Engineer: The target is the bacterial very short patch repair endonuclease: MADKFCPEKRSQIMANIKGRNTAPERLVKSCLRRLKRKYRSNVQTLEGKPDILLVEQKKLIFVHGCFWHGHNGCQRATRPKTNREFWEKKITGNIERDKRCIRSLRQDGWSVLVVWQCQTKDINLLQKRLSRFIMR

The starting design is an 80-residue minibinder: PTLAQRQMDELTPYFVEAERLAIEYVSEEAAQEIMDLMFEAVEYALERAPELSDEEVREQFEKIREALELIIAELEEEGQ

Predicted starting complex, target first:
């Protein structure tokens, strides 16, 4: 059971599908390194398993795909017109799960930033967004 | 609807079947992990679609369908 969908197999599936693209998470990490911030990746011990923890600041970053997490007002978050019940249920469920998770983390004293995938397209704006979050 | 949107809609039966089998033979947690993984793949394909030819869009969604078929086959084996 566990070894059917181990991390290695999941990585192989995604590598075959994605090819040669730079992951948005890597762009965020590159910006953090340029800002000289220490971070941990893939924080599995916290609710929602944040993508990035800023170690000394009690700050968390989620890197969200615009479609899957329902980025409001974003053209990349346009939902399919057929099979709408299935897709709406899944995307709406993710939006609500994200809201509950972020609320819970903030109640525990964490500062939380969501970086949408579309927001990683302009590296200068991304760096400004991250810098503001870091200094807050 | 765009070609990418039509291609994604054609994947719906595969998503439904993979989720059903994962819940039945493994767990709801495994089903959620599979859904998260494969929806990330769809996210990638939808984001790239405006930069791709129709043939390239079809190839992207074909890879996703093939991955879903592989997952379904492995889940069916688990139920044996």
């Amino acid at each position: 059971m566990a070894d059917k969908f181990c991390p290695e197999k999941r990585s192989q599936i995604m590598a075959n599908i994605k090819g040669r693209n730079t992951a948005p998470e890597r762009l965020v990490k590159s910006c953090l390194r340029r800002l000289k911030r220490k971070y941990r990746s893939n924080v599995q011990t916290l609710e929602g398993k944040p993508d990035i923890l800023l170690v000394e600041q009690k700050k968390l970053i989620f890197v969200h795909g615009c479609f899957w997490h329902g980025h409001n007002g974003c053209q990349r978050a346009t939902r399919p017109k057929t099979n709408r019940e299935f897709w709406e249920k899944k995307i709406t469920g993710n939006i609500e799960r994200d809201k509950r998770c972020i609320r819970s983390l903030r109640q525990d004293g964490w500062s939380v930033l969501v970086v949408w995938q579309c927001q990683t397209k302009d590296i200068n704006l991304l760096q400004k967004r991250l810098s503001r979050f870091i200094m807050r | 609807p765009t070609l990418a949107q039509r291609q994604m809609d054609e994947l719906t039966p595969y998503f439904v079947e993979a989720e059903r089998l994962a819940i039945e033979y493994v767990s709801e947690e495994a089903a959620q992990e599979i859904m998260d993984l494969m929806f990330e793949a769809v996210e990638y394909a939808l984001e790239r679609a405006p930069e791709l030819s129709d043939e390239e869009v079809r190839e992207q969604f074909e890879k996703i369908r093939e991955a879903l078929e592989l997952i379904i086959a492995e889940l069916e084996e688990e139920g044996q």

How does it sit?

Analyst: Every structure and outcome here is computed, and none is measured. Binder helix 1 lies against target Phe86 and Trp87. Helix 2 runs past target Arg10, Met14, Phe67 and Trp68, while helix 3 meets target Phe5 and Ile17. Each variant is compared with the parent sequence, the best design so far.

Engineer: In helix 3, Ile64 rests on target Ile17. Does I64L leave binding better or worse?

Analyst: Neither; predicted binding is about equal. Leucine keeps that contact, probably because it is similarly sized and nonpolar.

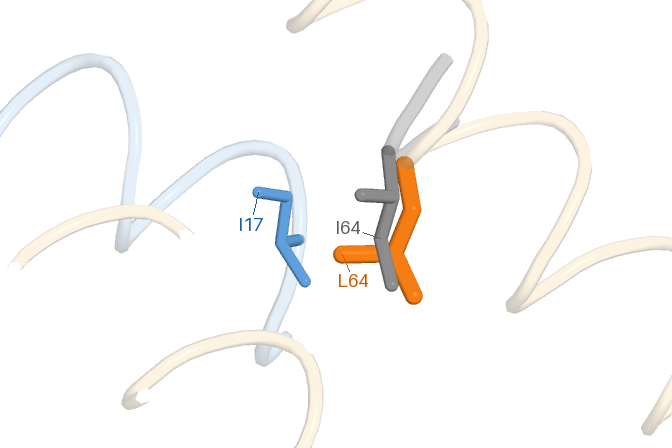
I64L beside target Ile17, with the old side chain gray, the new one orange and target residues blue. Here and below, any dashes link polar atoms that lie close in one sampled model; the discussion ignores those that don't recur across predictions.

Engineer: Glu19 in helix 1 forms a salt bridge with target Lys90. Does E19D weaken or strengthen the grip?

Analyst: It greatly strengthens the predicted grip, and E19D joins the parent sequence. Aspartate keeps the bridge and also packs against target Phe86 and Lys90. The shorter acid may let its neighbors settle differently, since binder Gln32 and Met35 gain contacts too.

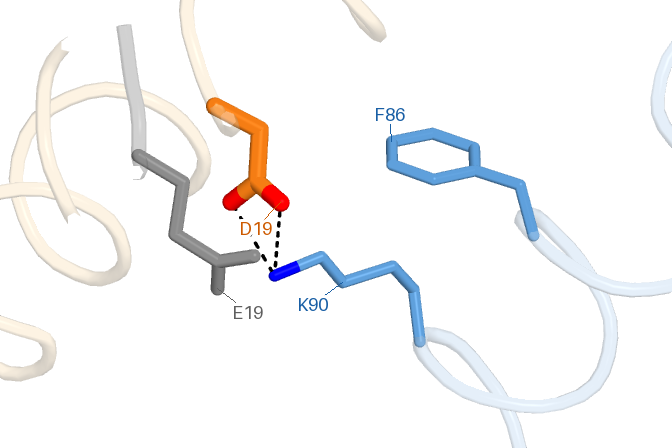
E19D with target Phe86 and Lys90.

Engineer: Gln32 in helix 2 hydrogen-bonds to target Asn94 and touches Arg97. In which direction does Q32Y push binding?

Analyst: Downward, in the prediction. Tyrosine lies against target Trp68 and Arg97, but the hydrogen bond goes, as does binder Asp36's salt bridge to Arg97. The ring may disturb this polar cluster.

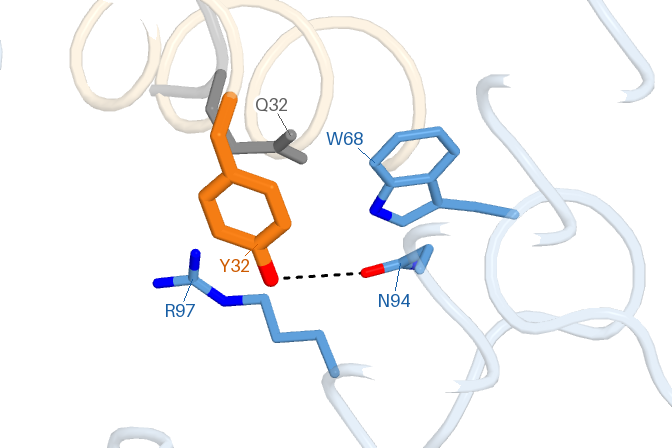
Q32Y with target Trp68, Asn94 and Arg97.

Engineer: Glu78, at the end of helix 3, touches target Lys4. Is binding better or worse with E78D?

Analyst: It is predicted to be about the same. Aspartate retains both charge and contact, so length seems unimportant here.

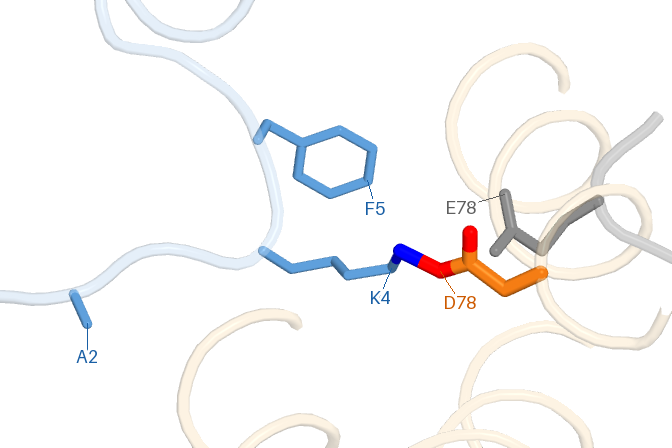
E78D near target Ala2, Lys4 and Phe5.

Engineer: Binder Thr12 hydrogen-bonds to target Trp87, Asp36 bonds to target Trp68 and Arg97, and Glu47 pairs with target Arg76 and Lys121. Do T12Y, D36W and E47Q together loosen or tighten the grip?

Analyst: They loosen the modelled grip severely. Tyr12 hydrogen-bonds to target Asn83, Trp36 leans on target Arg97, and Gln47 bonds to target Thr22. Both acids' salt bridges vanish, a plausible cost, though no single mutation can be blamed.

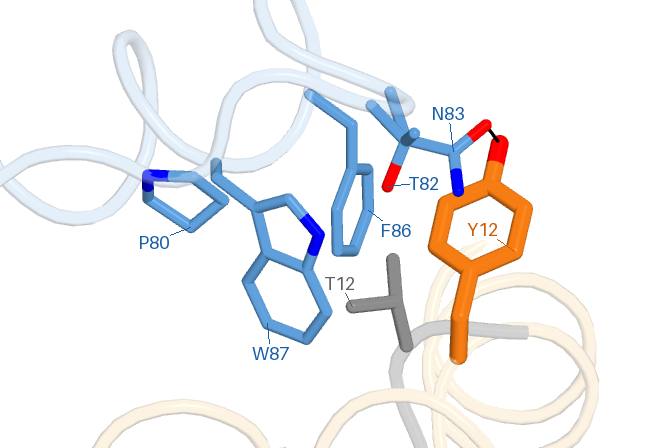
T12Y among target Asn83, Phe86 and Trp87.

Engineer: Binder Glu33 and Leu70 have no lasting target contact, and Lys63 only grazes target Asn16 and Ile17. Which way do E33Q, K63N and L70Y move binding?

Analyst: Predicted binding falls. Gln33 hydrogen-bonds to target Arg10, Tyr70 meets target Lys9 and Ile13, and Asn63 stays peripheral. Binder Glu47 loses its bridge to target Arg76, but the contacts do not clearly explain the decline.

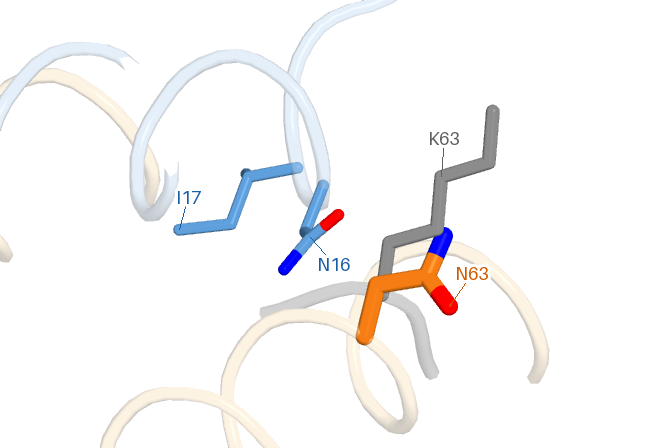
K63N beside target Asn16 and Ile17.

Engineer: Binder Asp9 bonds to target Lys81's backbone, Asp36 to target Trp68 and Arg97, and Glu74 pairs with target Lys9. Is the binder better or worse with D9M, D36R and E74H?

Analyst: Far worse, by prediction. Met9 finds no stable partner, Arg36 merely touches target Trp68, and His74 rests on target Lys4 and Phe5 without a salt bridge. A positive charge near target Arg97 may be repelled, although that mutation is not isolated.

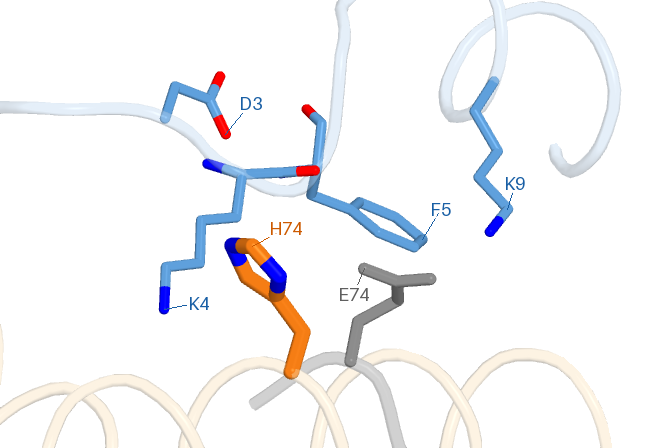
E74H with target Lys4, Phe5 and Lys9.

Engineer: Val16 in helix 1 sits against target Phe86. Does V16I weaken or strengthen the hold?

Analyst: Neither; the computed hold is essentially unchanged. Isoleucine also reaches target Asn83, but one extra carbon probably buries little more surface.

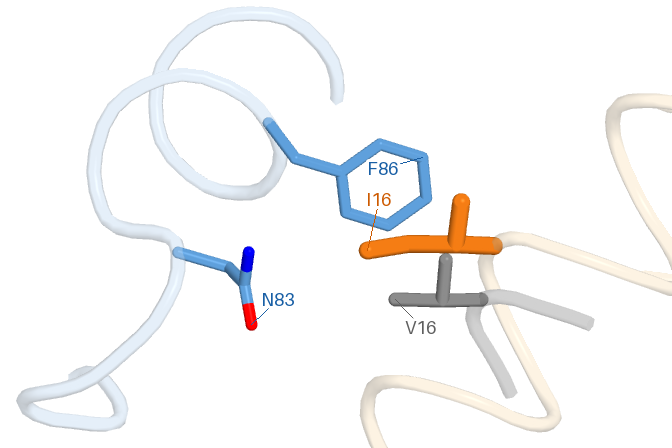
V16I beside target Asn83 and Phe86.

Engineer: Glu47 in helix 2 bridges to target Arg76 and Lys121. Where does E47W push binding?

Analyst: Upward, the predictions say, so the parent sequence now carries E19D and E47W. Tryptophan packs against target Pro24, Leu27, Gln117 and Lys121, and hydrogen-bonds to target Thr120 and the Gln117 backbone. Covering this partly nonpolar patch with a broad ring apparently outweighs the lost salt bridges.

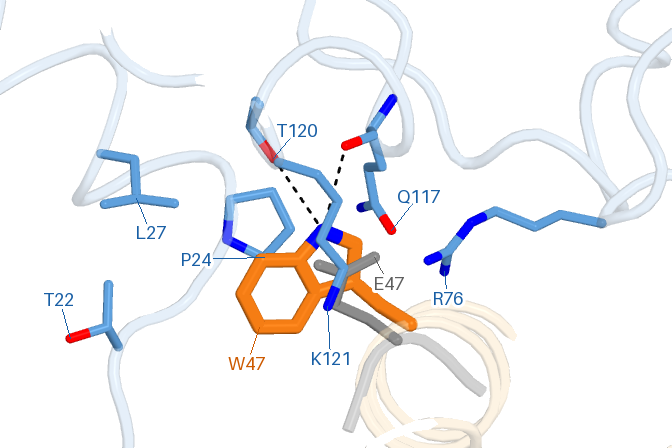
E47W among target Pro24, Leu27, Arg76, Gln117, Thr120 and Lys121.

Engineer: Glu43 in helix 2 hydrogen-bonds to the target backbone at Cys66, Phe67 and Trp68. Does E43D bind better or worse?

Analyst: Expected binding is about equal, so the parent sequence stands. Aspartate makes the same backbone bonds, suggesting either acid can reach.

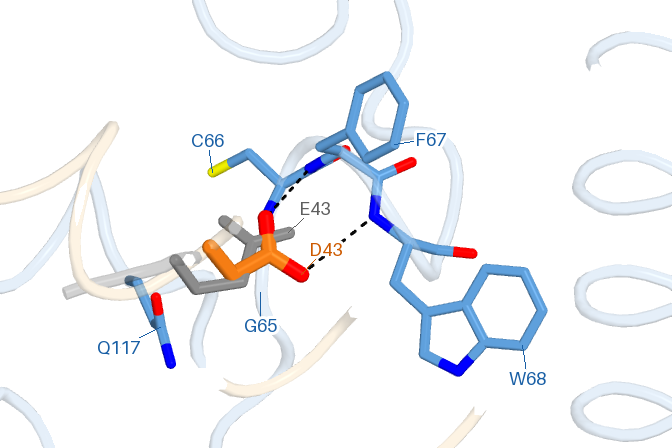
E43D with target Gly65, Cys66, Phe67 and Trp68.

Engineer: Binder Phe39 touches target Phe67, Trp68 and Trp87, Tyr44 lies along target Asn21 through Pro24, and Trp47 covers the patch around target Leu27. Do F39V, Y44I and W47N weaken or strengthen the grip?

Analyst: They weaken the predicted grip drastically. The binder cannot be placed reliably, so its new contacts are unknown. Removing three aromatic rings from helix 2 plausibly strips away too much packing, but their shares cannot be separated.

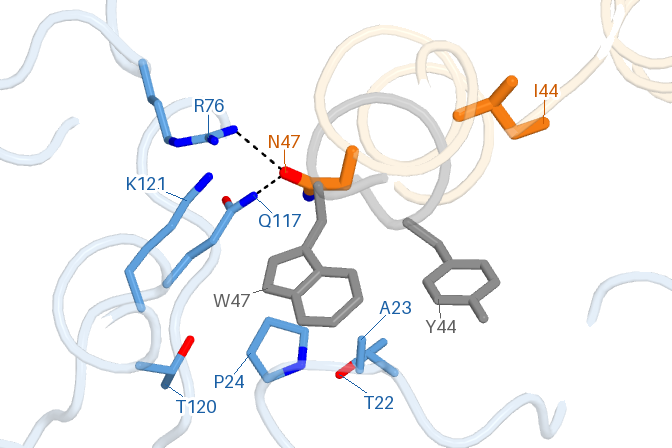
W47N and Y44I with target Thr22, Pro24, Gln117 and Lys121.

Engineer: Binder Phe39 and Glu43 have the contacts just described, and Gln60 brushes target Ile17. In which direction do F39G, E43D and Q60I send binding?

Analyst: Predicted binding rises, and all three enter the parent sequence. Gly39 scarcely reaches target Trp68, Asp43 keeps the backbone bonds, and Ile60 only skims target Ile17. These contacts do not explain the gain, and E43D alone is neutral. The ring at 39 is dispensable in this combination, which hints that the previous variant suffers more from its changes at 44 or 47.

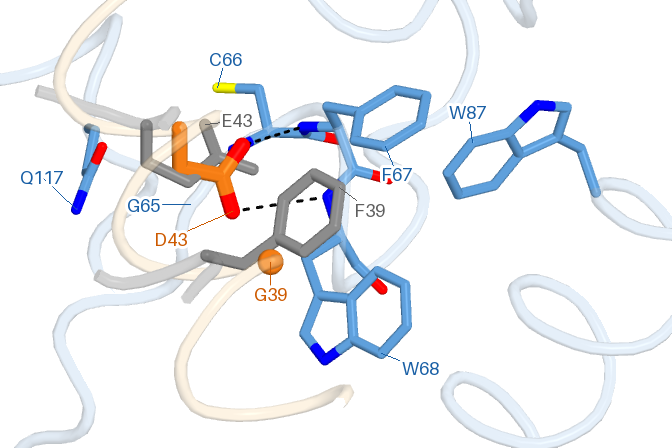
E43D and F39G with target Cys66, Phe67, Trp68 and Trp87.

Engineer: Leu37 in helix 2 nestles against target Arg10, Ile13 and Met14. Is L37W better or worse?

Analyst: Neither; modelled binding is about level. Tryptophan adds target Phe5 to those partners while binder Ile34 loses it, so the contacts may simply trade off.

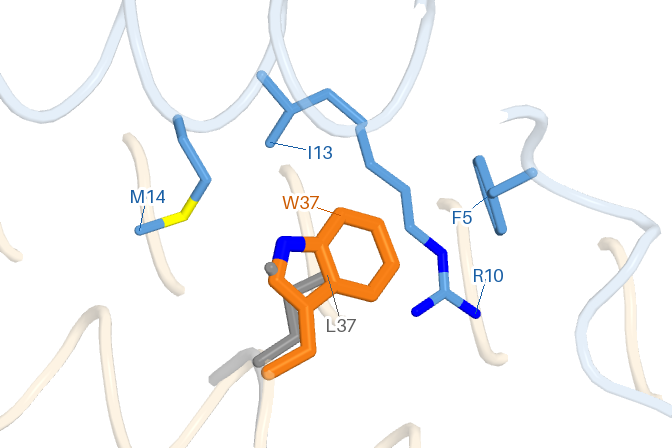
L37W among target Phe5, Arg10, Ile13 and Met14.

Engineer: A turn along, binder Ala41 touches target Met14. Does A41V loosen or tighten the grip?

Analyst: The predicted grip hardly changes. Valine also reaches target Ile17, perhaps offset by binder Leu37 leaving target Ile13.

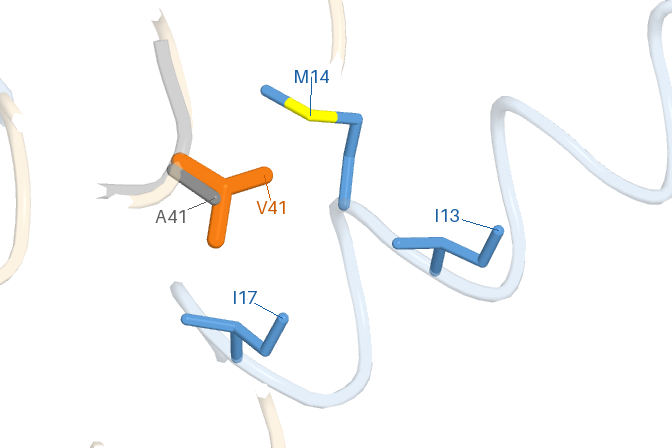
A41V beside target Ile13, Met14 and Ile17.

Engineer: Thr12 in helix 1 touches target Thr82 and hydrogen-bonds to target Trp87. Which way does T12S push binding?

Analyst: Nowhere; computed binding stays put. Serine hydrogen-bonds to both residues, suggesting that the hydroxyl suffices without threonine's methyl group.

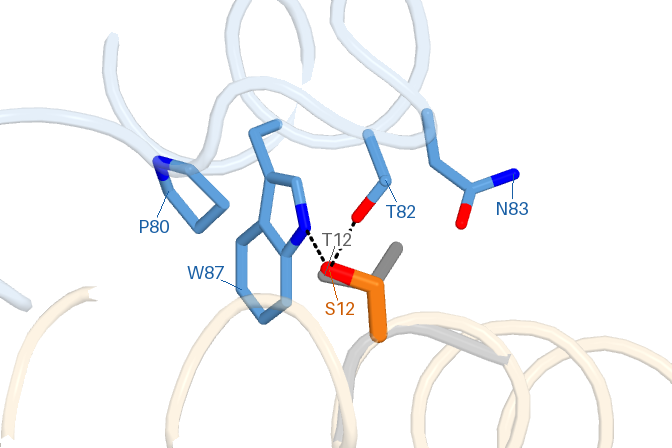
T12S with target Thr82, Asn83 and Trp87.

Engineer: Binder Met38 grazes target Ile13, Ile64 rests on target Ile17, and Leu75 on target Met1. Do M38G, I64Y and L75F leave binding better or worse?

Analyst: Worse, as modelled. Gly38 hardly meets target Met14, Tyr64 stays on target Ile17, and Phe75 shifts to target Phe5. Glycine might destabilize helix 2, or the rings might crowd helix 3, but the contacts settle neither possibility.

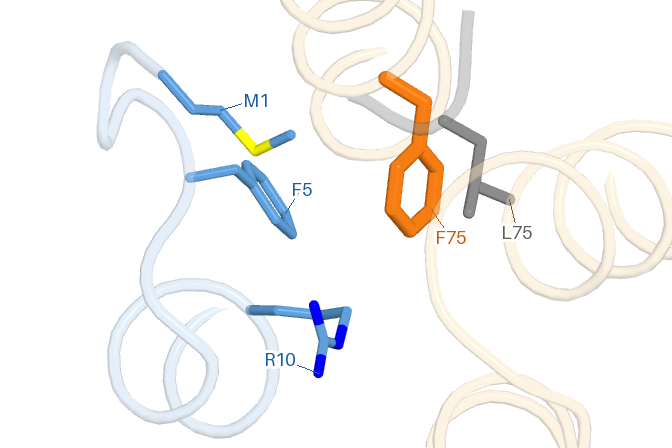
L75F near target Met1, Phe5 and Arg10.

Engineer: Which design is best overall?

Analyst: The one carrying E19D, F39G, E43D, E47W and Q60I. It is predicted to bind far better than the start, with a confidently modelled interface: PTLAQRQMDELTPYFVEADRLAIEYVSEEAAQEIMDLMGEAVDYALWRAPELSDEEVREIFEKIREALELIIAELEEEGQ

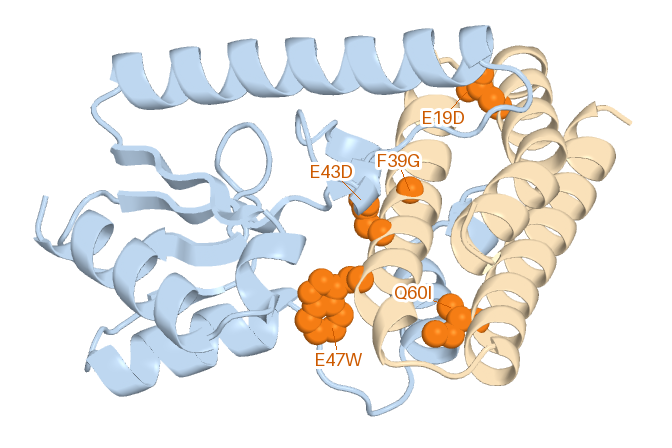
The final complex, with the target pale blue, the binder pale orange and side chains that differ from the start as orange spheres.

Engineer: What does this target want from a binder?

Analyst: The predictions most clearly favor a short acid at binder position 19, against target Phe86 and Lys90, and tryptophan at 47, against target Pro24, Leu27 and Gln117. They accept either acid at 43 for the backbone of target Cys66 through Trp68, and a small hydroxyl side chain at 12 for target Trp87. Nonpolar residues at binder positions 16, 37, 41 and 64 cover target Phe86, Ile13, Met14 and Ile17, with no evident reward for extra bulk. Binder Gly39 and Ile60 are supported only together with Asp43.

The predictions also favor keeping binder Asp36 paired with target Arg97, and retaining binder Tyr44, though that evidence comes from variants with several changes in sequence or contacts. They argue against tyrosine at 32, probably against a bulky or positive residue at 36, and strongly against removing the rings at 39, 44 and 47 all at once.